# Changing a minibinder against a DUF1569 protein, side chain by side chain

The target was a DUF1569 domain-containing protein from Planctomycetales.

Target sequence: MSVVTKKVQGRRTVRYETLDELLAEAEQLATSNIRTLGNWSLGQNFKHIAMALDSSIDGSDFKLPAPMRFLMSLFMKRKFLTKSIPPGFKSTAKFIPDKTSTEDGLTALREAVARQKQESKRVPHPGFGKLTKKEWEDFNLRHAEMHMSFIVPNN

Starting binder sequence: DEEEEEEEELLEELRKAIAKGKKNGEIDPAKVYKLFLKSAKKSGIPVDKKFLKLLAKVIAHLAKSAANGDDDVDDEVYEELLEFAEDYLYQ

The predicted pose of the binder on its target:
Amino acid sequence: MSVVTKKVQGRRTVRYETLDELLAEAEQLATSNIRTLGNWSLGQNFKHIAMALDSSIDGSDFKLPAPMRFLMSLFMKRKFLTKSIPPGFKSTAKFIPDKTSTEDGLTALREAVARQKQESKRVPHPGFGKLTKKEWEDFNLRHAEMHMSFIVPNN
Amino acid sequence: DEEEEEEEELLEELRKAIAKGKKNGEIDPAKVYKLFLKSAKKSGIPVDKKFLKLLAKVIAHLAKSAANGDDDVDDEVYEELLEFAEDYLYQ
Repeated sequence: MSVVTKKVQGRRTVRYETLDELLAEAEQLATSNIRTLGNWSLGQNFKHIAMALDSSIDGSDFKLPAPMRFLMSLFMKRKFLTKSIPPGFKSTAKFIPDKTSTEDGLTALREAVARQKQESKRVPHPGFGKLTKKEWEDFNLRHAEMHMSFIVPNN
Repeated sequence: DEEEEEEEELLEELRKAIAKGKKNGEIDPAKVYKLFLKSAKKSGIPVDKKFLKLLAKVIAHLAKSAANGDDDVDDEVYEELLEFAEDYLYQ
């Protein structure tokens, strides 16, 4: 039975200023007693975030139709970059993670974060079109925060 | 390529129409409507009742923004657009 992510209660409030902060929390969660509120395991969450980070460099075979990208940029980009990204958007099959152990997901995330520091080139965002490197960084943090918010401590 | 170049030209015309409306304090709603429709048809977006409702809200917002010099986004426009984008943006 799948979880309706838009309706999930009890998510953490999560905010990162840097990808290093994201990775540090991922390392801590990997050795902590946690549970996930969504449909993905801890490892799958880490893997998905890593895949999204890599796509800012490698691109994807997906983009919104041009008028939608225009409207997204006009009305939604600022909130996504500076405030939060809401849960509940569907992933394309390419970005849905396979069954992934915590260690494999964490390894993928470490490598993706390192790659963000090494590569200067970024591709256009599938929903917003061209982004600066800073805007991409902000998007990646907000996206990671949304997914990490579904990972909570076991009491 | 040629398809991407044509899409960019339409978007540029749309940007110019909106910028002109902001400068003048008054959007030309017929021109903006026509450009959005042309872009939607070219991009394969169904021009159905739901899309036309969104477009009407977008144009009304742009007109208000131009008249007031106000860049705030109406929550209703934001939420309607979010619903349209729901199936496309990955998480």

Every structure and outcome here reflects how a prediction model saw the interface, and none was measured in a lab.

## 1. L89I

The starting binder served as the first template, the best design so far against which a variant was judged. Its Leu89, in the C-terminal tail, lay against the target's Leu64, Met72, Phe80 and Phe89. L89I moved the side chain's branch closer to the backbone.

Predicted binding was about the same, and the template stayed. Ile89 lost Phe80 but kept the other three partners, which suggests that this greasy patch did not need leucine's exact shape.

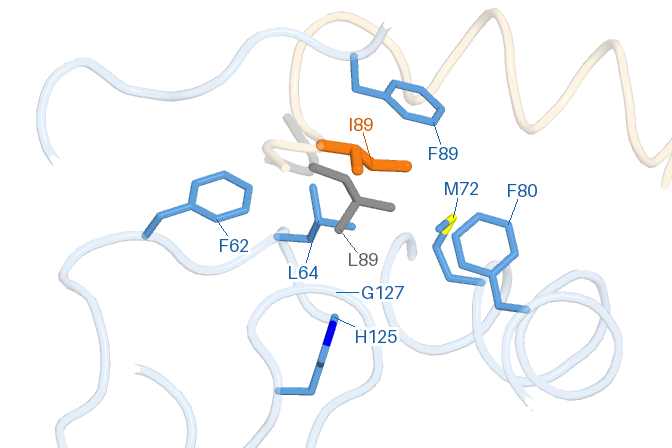
The L89I change near target Leu64, Met72, Phe80 and Phe89, with the old side chain in gray, the new one in orange and target residues in blue. These views use one predicted model apiece and draw its polar contacts as dashes; only those that persist from model to model count as bonds in the text.

## 2. A85M

Ala85, on the binder's fourth helix, only grazed the target's Met68, Met72 and Phe89. A85M replaced its methyl group with a long, flexible, nonpolar side chain.

The modelled interaction got stronger, and this variant became the template. Met85 settled against target Met68, Met72 and Met76, while binder Ile45 also gained a contact with Met68. Methionine probably filled space that alanine had left open, burying more of the target's methionine cluster.

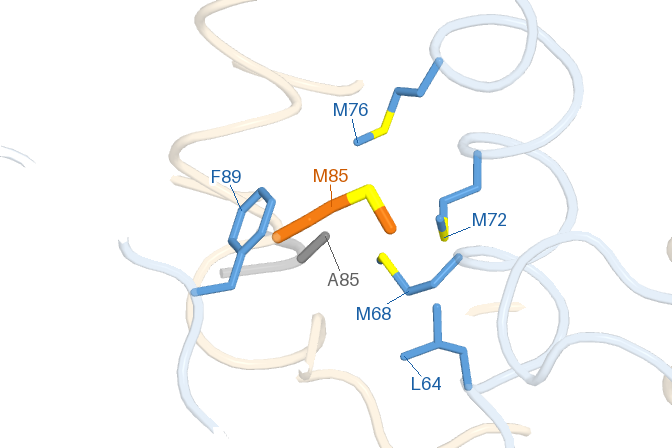
The A85M change beside target Met68, Met72 and Met76.

## 3. S39E and F84T

Ser39, on the binder's second helix, rested against target Pro67, and Phe84, on the fourth, against target Met68. S39E introduced a negative charge, while F84T traded an aromatic ring for a small polar group.

Predicted binding was much weaker, and both changes were dropped. Glu39 still touched Pro67, but Thr84 had no lasting contact with the target. Losing the ring's packing could have been costly, as could holding a charge against nonpolar proline. The variant did not separate the two.

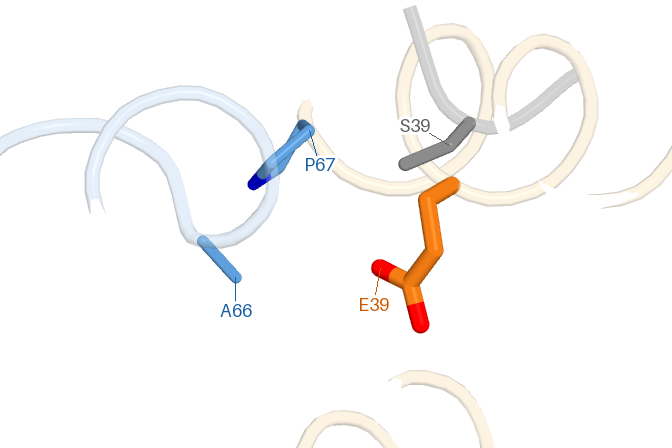
The S39E change next to target Ala66 and Pro67.

## 4. E86L

Glu86, on the binder's fourth helix, formed a salt bridge with target Lys6. E86L substituted an uncharged hydrocarbon side chain.

This variant was inferior by the score and was set aside. Leu86 lay against target Gly88 and Phe89, but the salt bridge was gone. Binder Leu82, Met85 and Tyr90 also lost their respective contacts with target Phe80, Met76 and Ser91. The new packing apparently did not repay those losses.

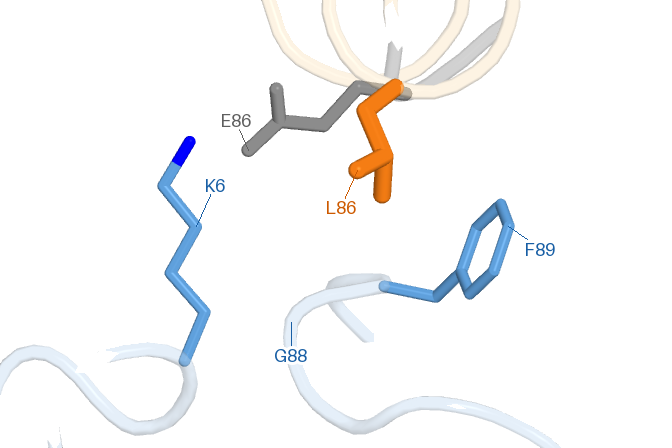
The E86L change with target Lys6, Gly88 and Phe89.

## 5. L82I and E86R

Binder Leu82, also on the fourth helix, touched target Met76, Phe80, Pro86 and Phe89. L82I reshaped it, and E86R reversed the charge of the residue paired with target Lys6.

Together the changes were predicted to boost binding, and both entered the template. Ile82 kept all those partners except Met76. Arg86 lay against Lys6 and Phe89 and hydrogen-bonded to the backbone of target Pro87 and Gly88. Although this brought two positive charges close, binder Glu83 formed a new salt bridge with Lys6.

Arginine is well suited to donating hydrogen bonds to exposed backbone carbonyls, and these may have outweighed the repulsion. Neither change was tested alone, however.

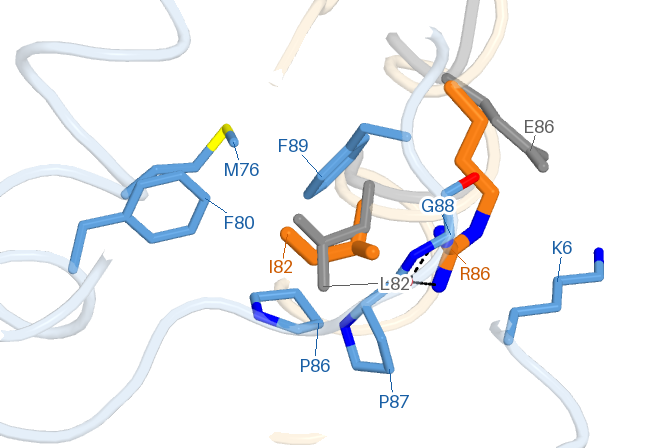
The E86R and L82I changes among target Lys6, Phe80 and the loop from Pro86 to Phe89.

## 6. V58W and Y78M

Val58, on the binder's third helix, met target Leu71 and Phe75, while Tyr78, on the fourth, met target Met76 and Lys79. V58W added considerable bulk, and Y78M replaced a ring with a flexible chain.

By the model, the variant was less likely to bind, so it was not kept. Both new residues retained the old partners, and some contacts appeared elsewhere, including binder Leu62 with target Leu74. However, binder His61 left target Phe75, binder Leu81 left Met76, and binder Asp75 lost its salt bridge to Lys79. Tryptophan may have crowded its neighbours, or tyrosine's ring may have been holding them in place.

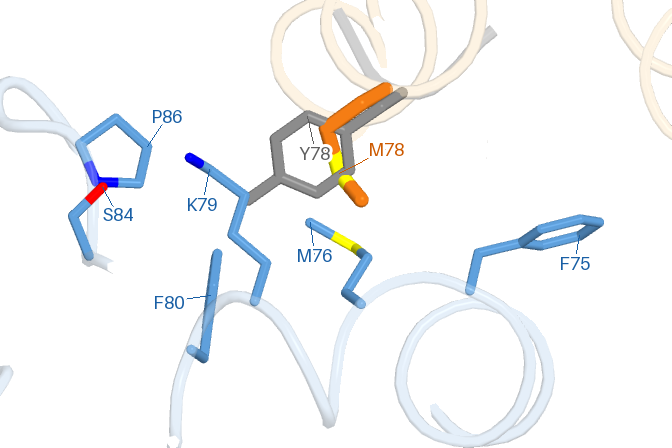
The Y78M change near target Phe75, Met76 and Lys79.

## 7. L14R and I82W

Leu14, on the binder's first helix, leaned on target Phe70, and binder Ile82 on target Phe80, Pro86 and Phe89. L14R made the first position charged, and I82W enlarged the second.

The modelled interaction got far weaker, leaving the template as it was. Trp82 kept its partners and added target Met76, but Arg14 made no stable contact. Its helix also lost other links: binder Ile18 with Phe70, Glu7 with target Ala66, and Glu4 with target Lys63. This points to a disturbed nonpolar patch around Phe70, although the bulky tryptophan could have contributed.

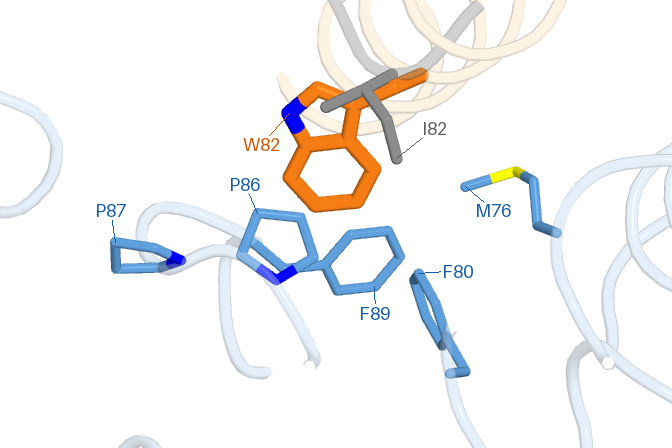
The I82W change against target Met76, Phe80, Pro86 and Phe89.

## 8. Y78L and R86E

Y78L removed the binder ring that lay on target Met76 and Lys79. R86E restored the original glutamate in place of the arginine bonded to the backbone of target Pro87 and Gly88.

The pair was predicted to diminish binding sharply and was discarded. Leu78 kept both partners, but Glu86 only brushed target Lys6 and Gly88. Binder Ile82 lost target Phe80, and the salt bridges from binder Glu4 and Asp75 disappeared.

Glutamate cannot donate arginine's hydrogen bonds, and here it did not recover its earlier salt bridge. Losing Tyr78 may also have mattered, since both variants that replaced it fell behind.

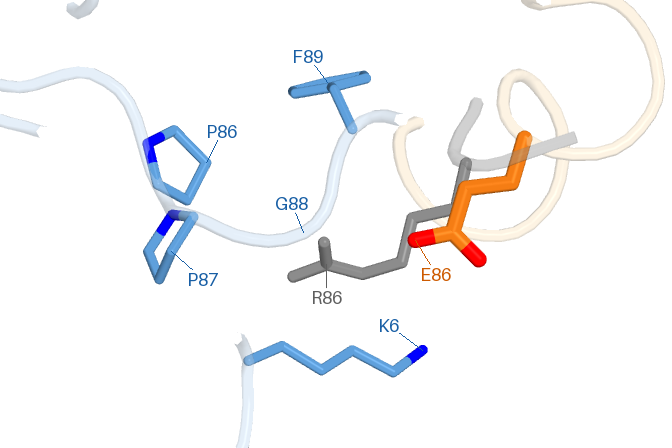
The R86E change beside target Lys6, Pro87, Gly88 and Phe89.

## 9. D87Q and Y90F

Binder Asp87 made only glancing contact with target Lys90, while Tyr90, in the tail, touched target Phe62, Lys90, Ser91 and Thr92. D87Q removed a charge and Y90F a hydroxyl group.

The variant was roughly level by the score, and the template was retained. Gln87 had no persistent partner. Phe90 stayed on Lys90 and Ser91, exchanging Phe62 and Thr92 for target Phe89. An aromatic ring seemed sufficient here, with little apparent need for the hydroxyl or Asp87's charge.

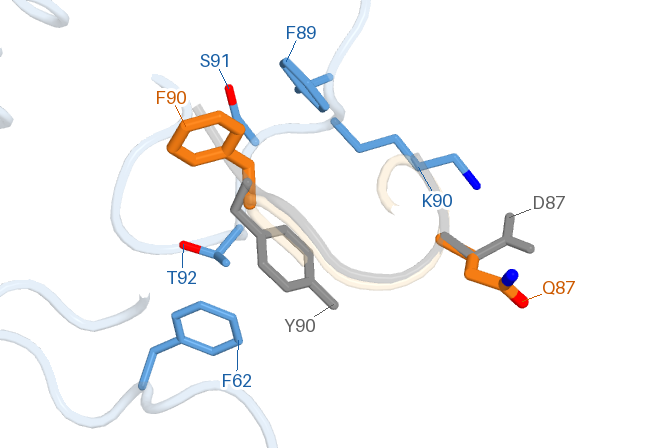
The Y90F and D87Q changes with target Phe62 and the loop from Phe89 to Thr92.

## 10. V32F

Val32, on the binder's second helix, had no regular contact with the target. V32F gave it a larger, aromatic side chain.

Predicted binding hardly moved, so valine stayed. Phe32 reached target Phe70, binder Phe36 gained target Pro67, and binder Glu8 formed a salt bridge with target Lys63. The contacts do not explain why these additions brought no benefit.

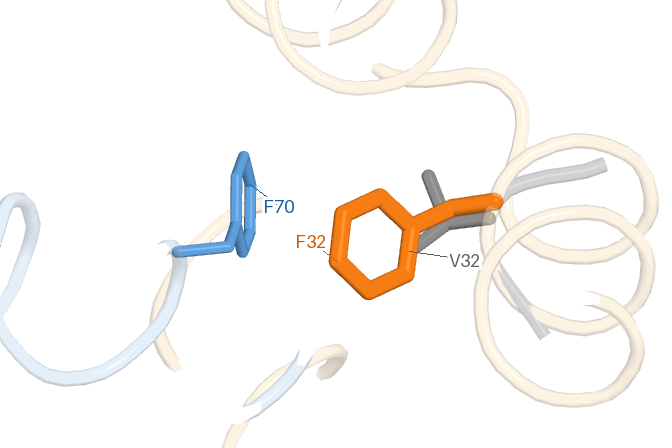
The V32F change next to target Phe70.

## 11. D72E and M85D

Asp72, in a binder loop, formed a salt bridge with target Arg78, and binder Met85 sat among target Met68, Met72 and Met76. D72E lengthened the first side chain, while M85D made the second short and acidic.

Predicted binding was weaker, and neither change was carried forward. Glu72 lost the salt bridge, and Asp85 touched only Met72 of the three methionines. A carboxylate is costly to bury among nonpolar groups, so position 85 is a plausible cause, alongside the broken link to Arg78.

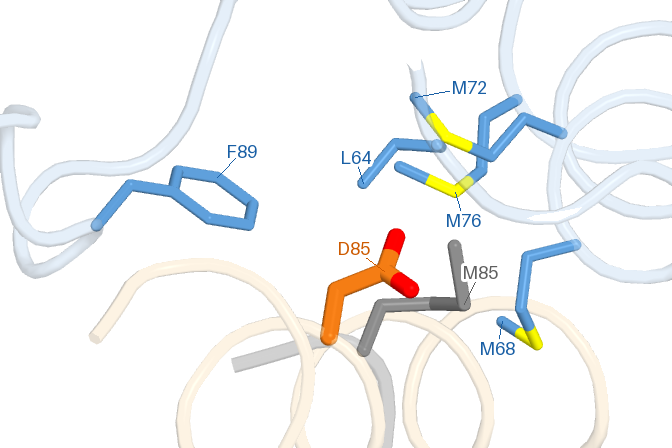
The M85D change facing target Met68, Met72 and Met76.

## 12. E7Q and Q91L

Glu7, on the binder's first helix, touched target Ala66 and paired with target Arg69. Gln91, the binder's last residue, lay against target Phe89 and Met146 and hydrogen-bonded to the Phe89 backbone. E7Q removed a charge, and Q91L made the terminal side chain nonpolar.

This variant was superior by the score and became the template. Gln7 kept Ala66 without the salt bridge. Leu91 gave up Met146 and the hydrogen bond to Phe89, but nestled against target Phe89, Phe139 and His143. Its backbone still bonded to target Lys90 and Ser91. Burying leucine among these rings is a likely source of the gain, though E7Q may share the credit.

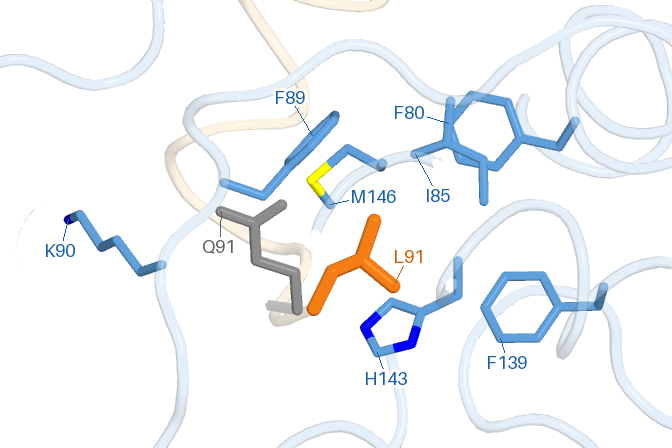
The Q91L change among target Phe89, Phe139, His143 and Met146.

## 13. D87E

In the new template, binder Asp87 had no consistent target partner. D87E extended its acidic side chain by one carbon.

The modelled interaction was essentially unchanged, and aspartate was kept. Glu87 only skimmed target Lys90. As with the earlier glutamine, the position seemed too peripheral to matter much.

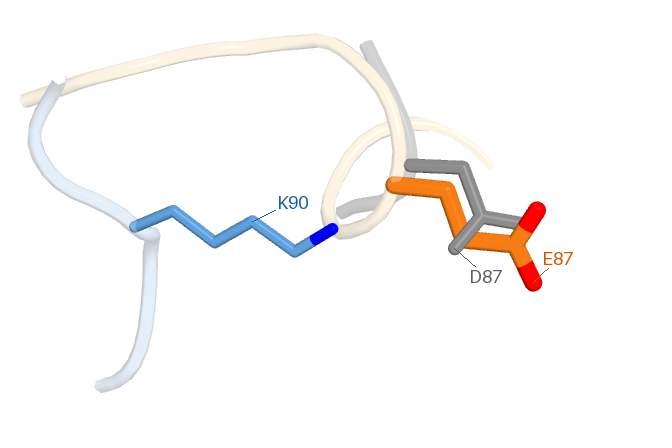
The D87E change near target Lys90.

## 14. L14D and M85K

Binder Leu14 touched target Phe70, and Met85 now contacted target Met68, Leu71, Met72 and Met76. L14D and M85K placed a charge at each site.

By the model, this variant was far less likely to bind, and it was dropped. Asp14 still met Phe70, while Lys85 touched Met72, Met76 and target Phe89 but lost Met68 and Leu71. Binder Ser43 and Ile45 also came away from target Pro67. Both charged groups probably paid a price for shedding water against nonpolar partners, so staying in contact need not have meant a favorable interaction.

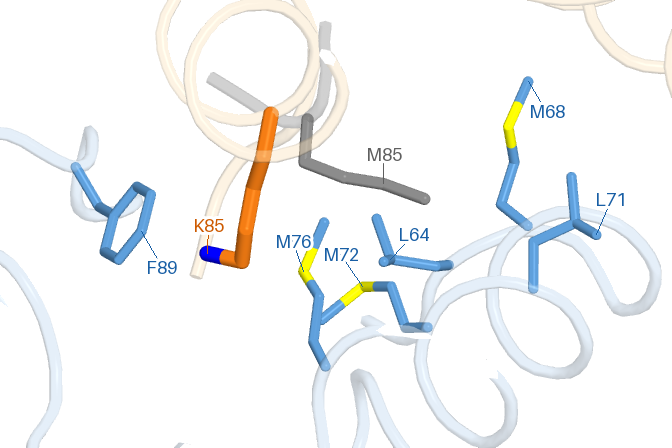
The M85K change amid target Met68, Leu71, Met72, Met76 and Phe89.

## 15. V32F and L89V

V32F again enlarged a binder residue that had no steady partner. L89V shortened the tail residue lying on target Leu64, Met72 and Phe89.

The result was comparable by the score, and the template stood. Phe32 again reached target Phe70, and Val89 lost Leu64 while keeping the other two. Since V32F alone had been neutral on an earlier template, position 89 appeared to tolerate a smaller nonpolar residue.

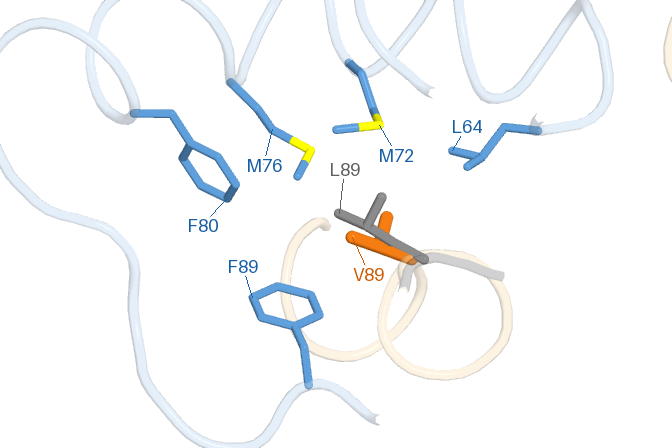
The L89V change with target Leu64, Met72 and Phe89.

## 16. E83D and Y88F

On the binder's fourth helix, Glu83 paired with target Lys6, and Tyr88 rested on target Pro65 and Met68. E83D shortened the acid, and Y88F removed a hydroxyl.

Predicted binding stayed about level, so neither change was adopted. Asp83 scarcely reached Lys6, and Phe88 kept only Met68. Neither the salt bridge nor the Pro65 contact seemed essential.

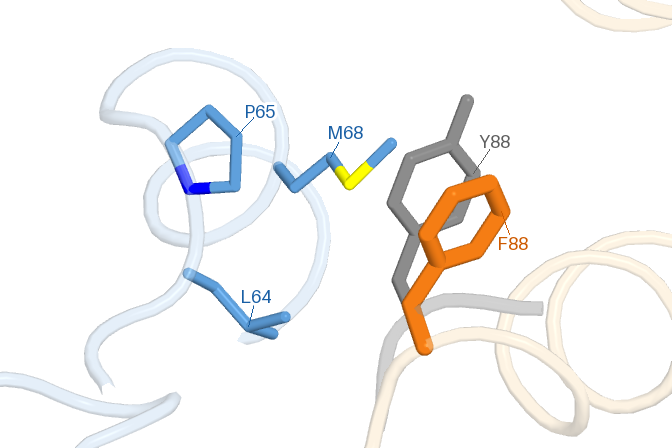
The Y88F change beside target Leu64, Pro65 and Met68.

## What this target wants from a binder

The best design was variant 12, carrying E7Q, L82I, A85M, E86R and Q91L. Its predicted binding was far stronger than the starting binder's, and its interface was modelled with confidence.

Final binder sequence: DEEEEEQEELLEELRKAIAKGKKNGEIDPAKVYKLFLKSAKKSGIPVDKKFLKLLAKVIAHLAKSAANGDDDVDDEVYEELIEFMRDYLYL

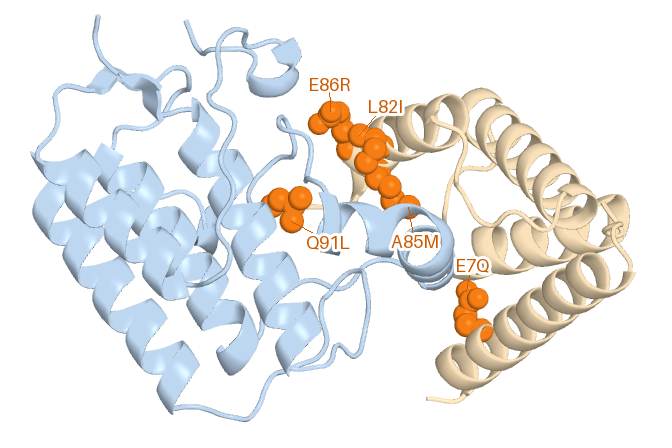
The final complex, with the target in pale blue, the binder in pale orange and the side chains changed from the start as orange spheres.

The predictions favor broad nonpolar coverage of the target's helical stretch from Pro67 to Phe80. The clearest case is methionine at binder position 85, facing target Met68, Met72 and Met76, the only change shown to help on its own. Paired changes also argue for keeping binder Leu14 on target Phe70, Phe84 on target Met68, and Tyr78 on target Met76 and Lys79.

Along the target loop from Pro86 to Ser91, the predictions favor isoleucine at binder position 82, arginine at 86 to bond with the backbone, and leucine at 91 to reach target Phe139 and His143. Each arrived with a second change, so their individual shares are uncertain. Binder positions 32, 83 and 87 to 90 tolerated the substitutions tried.

The predictions disfavor charges at binder positions 14, 39 and 85, which face nonpolar target residues, and tryptophan at 58 or 82, though all of these were tested in pairs. Leucine in place of glutamate at 86 weakened predicted binding on its own.